Client: Which surface of the target does this binder cover?

Consultant: It covers a patch of loops, strands and helix on an alphaproteobacterial protein containing an Activator of Hsp90 ATPase homologue 1/2-like C-terminal domain. The patch mixes hydrophobic and acidic side chains, and the 88-residue minibinder lays two helices across it. The structures and binding effects we discuss are a prediction model's presumably sensible guesses, and none is measured.

Client: The target sequence is: MANFETLILERDIACAPEHLFHVLTDRELRQKWSAPNDESVVTIEEYDCRAGGREETRCGPKEAPEFNTASLFHIVTPDFLSFTETLVVGGQIISISLCGHEISKSGTGSRLRVTLQITSIIGPDLFKDYRNGWSAALDNLSALAAGHGHSSQVVHFDHT

The starting binder is: MSREELEALLRKLGRMVALQNRVIGKVKRALAAAQGALAAAEGAGDEERAQRLRDRVNRLKVSLNYHQIQKQIILPFMKDVRRQLAAM

Backbone model:
């Protein structure tokens, strides 16, 4: 049962376009904004962010991170990133998407436009999860790129 | 996929949901504890501790949302597998 949807999400981000591109594409920073926390892991297992390069990622709870993505980068320029991605859950492909990230200057900061063209093979309920997931990731990205996440992320609770 | 393969997949997806439920429960309990401790630190005027706890509360909320989203992805997939089994 295949379904198709296009999602567009946009953010104004308080950083220079060059820094936004770095946050989007640096392997370590990309792991940070993609996933948040102590009970989960995002591990980018292969990463070659150039035209023709691949990305492979495992993510989910630490005990069993069984969400996988596999991506092929098509266009990698300072103002536009495009890749195709498969989402694999329980060993099965459940969706395929073409993802585009457009970076432009906006005042003293940047504007990011993310366009997702998604094929779901498990029905239309998946699209709201795509929207919610990418919205959360873009909020993390915005905070990290603006430096808000950096200043608050190094907190040690040595005395609890 | 054969009936046997679909049944095995459904069992695997069920285990994945059970794991997400356990993690969500753990994070919810930690969030409630951090929120209580934050209220106590604010009431005592301990601003350094209060700020550390606000940061912890924010990280726990992000963690909770992450796991809830992953669970919500698994559930439609399980629904689809059940549909395929029913059609066999």

What happens in the first step, Met16→Val in the binder?

Consultant: The variant scores far below the start. Met16, in the first helix, rests against the target's Glu66 and Phe67, and with valine the binder has no reliable predicted placement. Valine is probably too short to reach those residues, and its branched shape is also less suited to a helix.

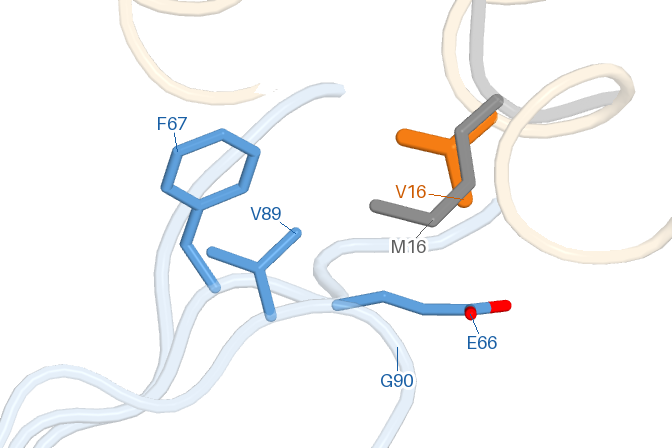
Met16→Val, with the old side chain in gray, the new one in orange, and target residues Glu66, Phe67, Val89 and Gly90 in blue. Only one of the repeated predictions is pictured each time, with dashes for its possible hydrogen bonds; the text follows the consensus of the predictions, so the two can differ.

Client: How does Arg56→Val compare with the start?

Consultant: Predicted binding is greatly reduced. Arg56, in the second helix, has no consistent contact with the target, yet the valine variant cannot be placed with confidence. The contacts do not explain this. Losing a positive charge near an acidic target, or weakening the helix, might contribute.

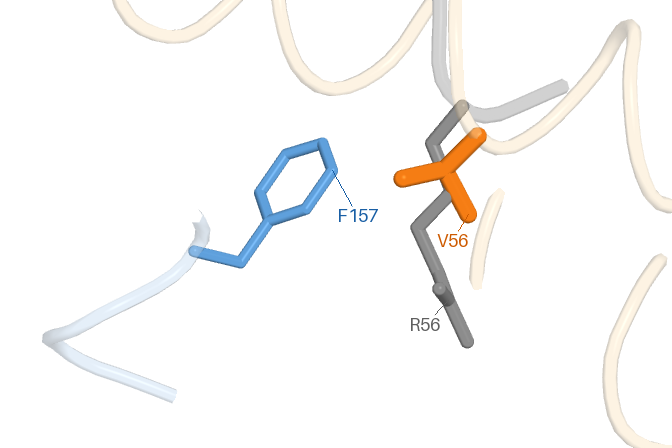
Arg56→Val, shown with the target's Phe157.

Client: And Val62→Lys, further along the second helix?

Consultant: It scores above the start and becomes the best design so far. Valine sits against the target's Pro36, whereas lysine only grazes Asp139. The binder shifts, bringing its Ile69 against the target's Asp129 and letting its Gln70 hydrogen-bond to that residue, while its Leu9, Gln20 and Tyr66 give up contacts. The benefit may come from this repositioning or from positive charge near an acidic side chain.

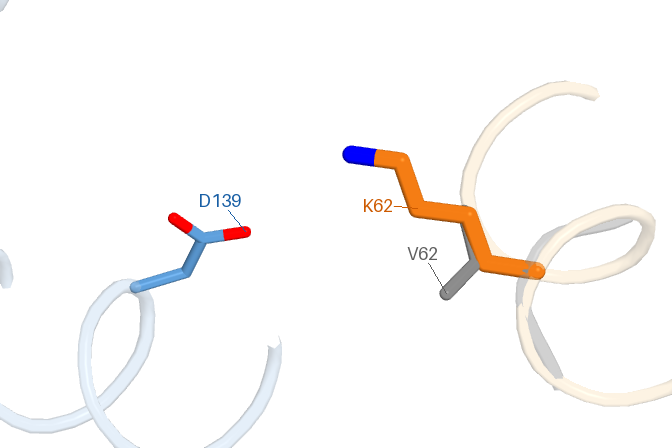
Val62→Lys, shown with the target's Asp139.

Client: With Lys62 in place, what does Asp80→His do?

Consultant: It is predicted to boost binding, and it is carried forward. In the Lys62 design, Asp80, late in the second helix, has no stable partner. Histidine hydrogen-bonds to the backbone of the target's Ile121 and lies against Ile122. The binder shifts again, and among other changes its Lys62 gains a hydrogen bond to the target's Asn140. Histidine plausibly suits this loop because its ring offers both a polar edge and a packing face, without aspartate's negative charge.

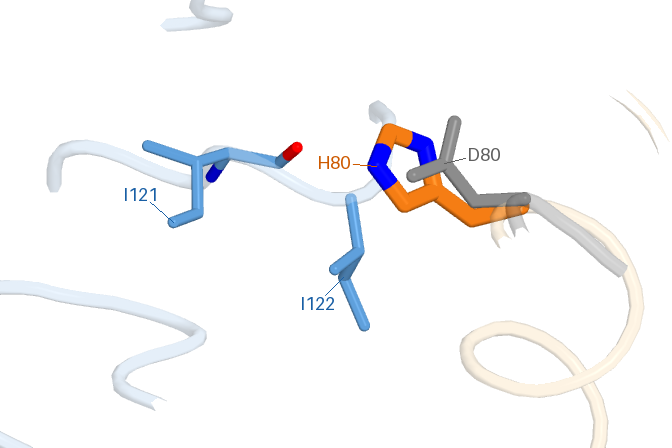
Asp80→His beside target residues Ile121 and Ile122.

Client: What about Asp55→Glu on that double replacement?

Consultant: Predicted binding is essentially unchanged, so Asp55 stays. Neither side chain keeps in touch with the target from this second-helix position, and the charge is the same, which probably leaves the interface little to respond to.

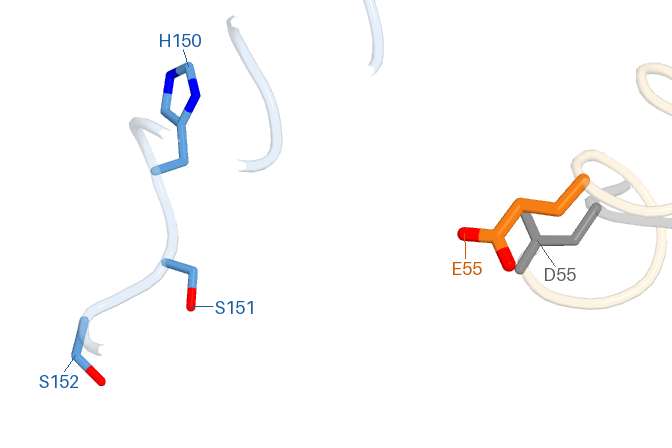
Asp55→Glu, with target residues His150, Ser151 and Ser152.

Client: How does Phe77→Val fare?

Consultant: It is far inferior by the score to the best design so far. Phe77 reaches from the second helix into a largely hydrophobic patch formed by the target's Val89, Gln92, Ile94 and Ile122. With valine, no trustworthy bound arrangement emerges. Valine is hydrophobic too, so the patch seems to need the ring's size and reach.

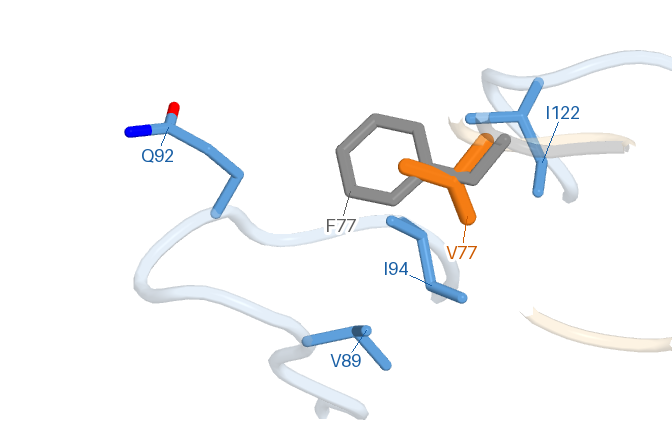
Phe77→Val among target residues Val89, Gln92, Ile94 and Ile122.

Client: What is the prediction for Ser63→Arg?

Consultant: It is expected to hurt badly. The small serine in the second helix hydrogen-bonds to the target's Asn37, while arginine merely leans on it. The binder moves, picking up some contacts but losing others, including the bond from its Lys62 to the target's Asn140. There is probably too little room beside this loop for so long a side chain.

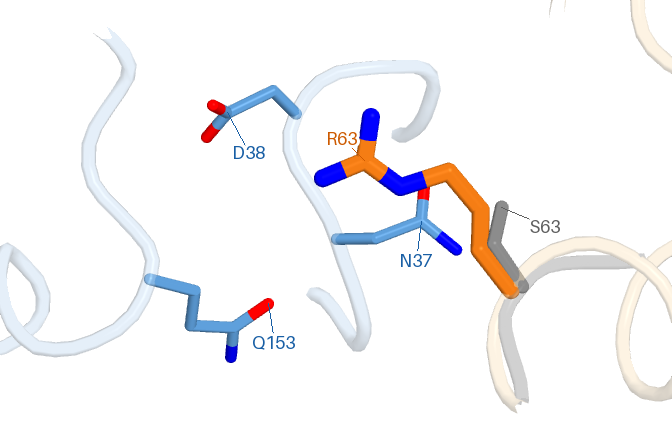
Ser63→Arg, with target residues Asn37, Asp38 and Gln153.

Client: And the step Ile73→Lys?

Consultant: That scores far below the best design so far. Ile73, in the second helix, nestles against the target's Phe67, Leu126 and Asp129, and the lysine variant has no dependable docking position. Although Asp129 could offer a salt bridge, burying a charge beside phenylalanine and leucine likely costs more than it returns.

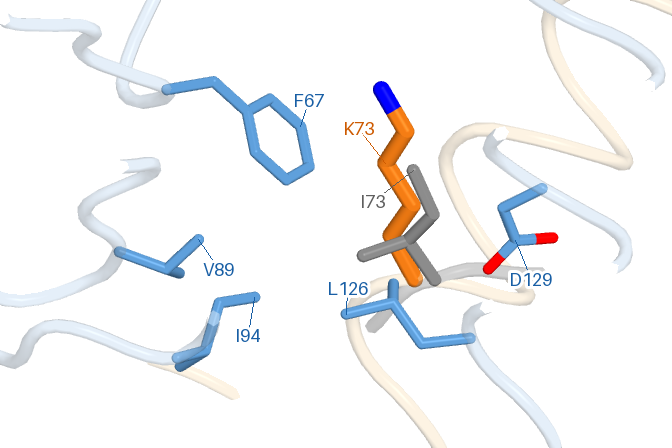
Ile73→Lys, with target residues including Phe67, Leu126 and Asp129.

Client: What does His67→Leu do?

Consultant: It is predicted to diminish binding sharply. In this design His67, midway along the second helix, hydrogen-bonds to the target's Ser40 and touches both Ser40 and Pro61. With leucine, the binder's placement becomes uncertain. Leucine cannot make that hydrogen bond, on which this particular design may depend.

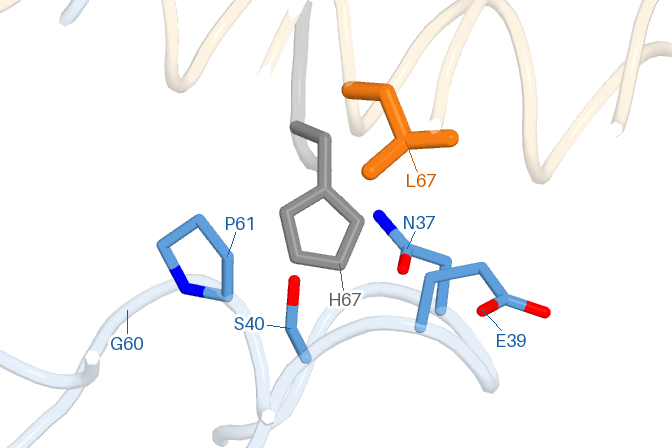
His67→Leu, with target residues including Ser40, Gly60 and Pro61.

Client: How about its neighbor, Tyr66→Trp?

Consultant: The two score about level, and tyrosine is retained. Tyr66 lies against the target's Pro36 and Ser40 and hydrogen-bonds to the backbone of Val41 and Gly60. Tryptophan gives up those bonds and rests on Ala35 and Pro36. Its broader ring may make up for the missing polar contacts.

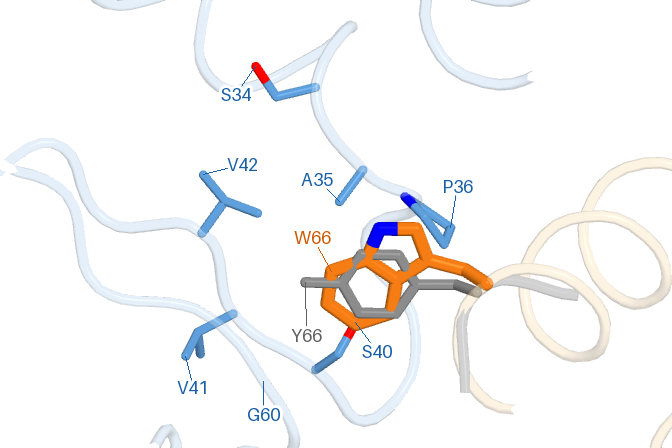
Tyr66→Trp, with target residues including Ala35, Pro36, Ser40, Val41 and Gly60.

Client: What comes of Leu13→Trp in the first helix?

Consultant: Predicted binding is severely reduced. Leu13 only brushes the target's Val89, and with tryptophan there is no convincing model of the complex. A light contact need not mean spare room: the bulky ring may collide with the target or disturb the binder's own helix packing.

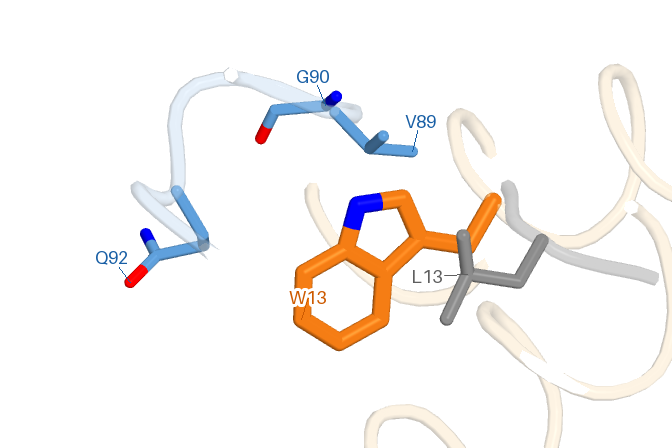
Leu13→Trp near target residues Val89, Gly90 and Gln92.

Client: And Pro76→His in the second helix?

Consultant: This variant is superior by the score and becomes the best design so far, keeping Lys62 and His80. Histidine preserves proline's contact with the target's Asp125 and adds a hydrogen bond to Asp129. The binder's Lys79 also gains a salt bridge to Asp125. Proline lacks the backbone hydrogen that helices use for bonding, so a more regular helix may contribute along with the new contacts.

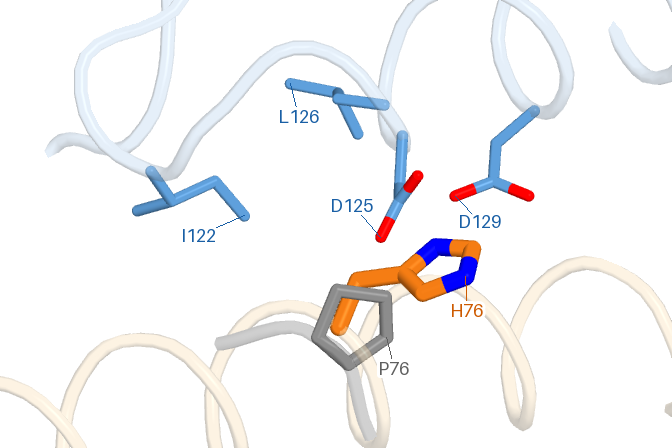
Pro76→His, with target residues Ile122, Asp125, Leu126 and Asp129.

Client: On that design, what does Lys62→Arg change?

Consultant: It is expected neither to help nor to hurt much, so lysine remains. Lys62 touches and hydrogen-bonds to the target's Asn140, whereas arginine only skims Pro36 and Asn140. The salt bridge from the binder's Lys12 to the target's Glu66 also disappears. This suggests that a long, positive side chain matters more at position 62 than that specific hydrogen bond.

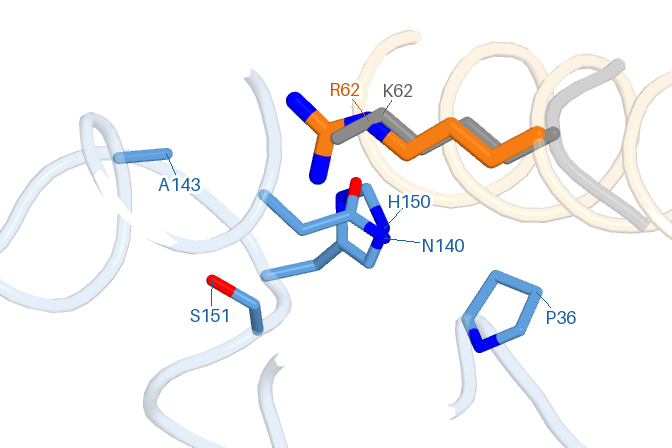
Lys62→Arg, with target residues including Pro36 and Asn140.

Client: What about His67→Leu now that His76 is present?

Consultant: This time predicted binding is about unchanged, and His67 is kept. Here histidine sits against the target's Ser40 and Pro61 without the hydrogen bond. Leucine hardly reaches Ser40, while the binder's Val23 gains contact with Pro61. Only Pro76→His separates this background from the earlier one, so firmer anchoring around His76 may make His67 dispensable. The cost of a replacement can depend on the rest of the design.

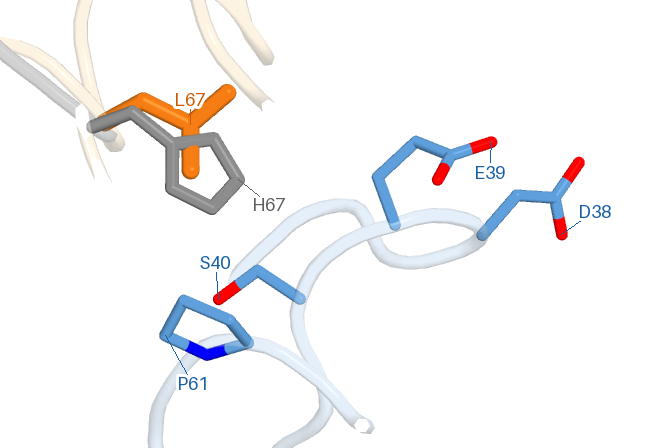
His67→Leu, with target residues Asp38, Glu39, Ser40 and Pro61.

Client: How does Lys12→Ser turn out?

Consultant: It scores on a par with the best design so far and is not adopted. Lys12, in the first helix, forms a salt bridge with the target's Glu66 and touches Gly90, while serine holds no lasting contact. The binder's Leu9 and Met16 adjust their packing nearby. The bridge probably adds little, as is common when water competes for surface charges.

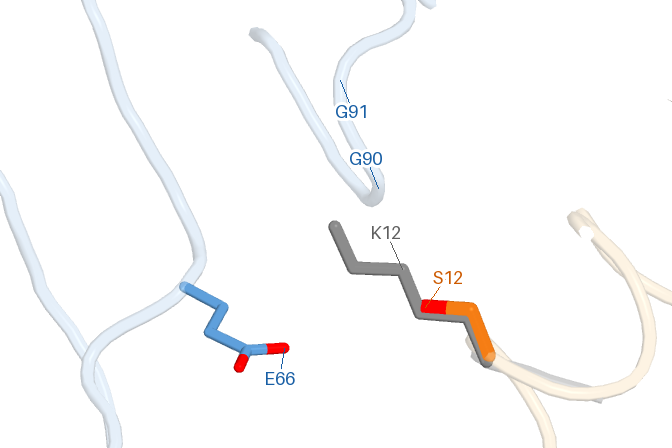
Lys12→Ser, with target residues Glu66, Gly90 and Gly91.

Client: Which design ranks highest overall?

Consultant: The one with Val62→Lys + Pro76→His + Asp80→His. It scores far above the start, and its interface is predicted with confidence.

Its sequence is: MSREELEALLRKLGRMVALQNRVIGKVKRALAAAQGALAAAEGAGDEERAQRLRDRVNRLKKSLNYHQIQKQIILHFMKHVRRQLAAM

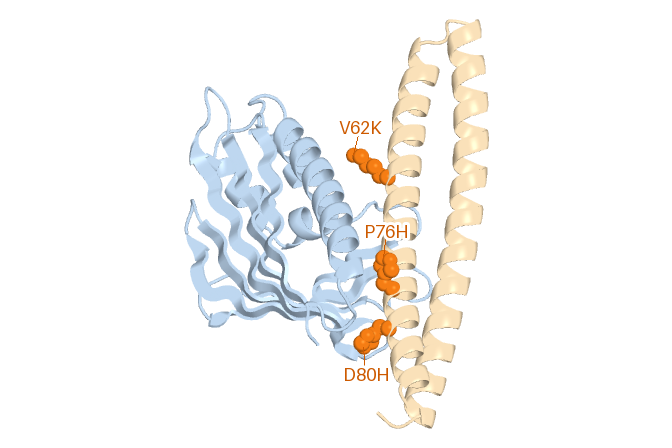
The whole complex, with the target in pale blue, the binder in pale orange, and the side chains of Val62→Lys + Pro76→His + Asp80→His as orange spheres.

Client: So what does this target want from a binder?

Consultant: The predictions favor a hydrophobic center with enough reach: binder Met16 and Ile73 against the target's Phe67, and binder Phe77 in the patch around Val89, Ile94 and Ile122. Beside that center, they favor side chains that both pack and hydrogen-bond, with His76 facing the target's Asp125 and Asp129, and His80 meeting its Ile121 and Ile122.

Elsewhere on the binder, position 62 does well with lysine or arginine, position 66 accepts tyrosine or tryptophan, and position 63 prefers the small serine to arginine. Lys12 and Asp55 tolerate the replacements tried. Histidine is the safer choice at 67, since leucine is tolerated only in the design with His76.

The predictions argue against shrinking Met16 or Phe77, placing a charge at 73, or adding bulk at 13 or 63. They also disfavor valine in place of Arg56, even though that arginine has no steady contact with the target.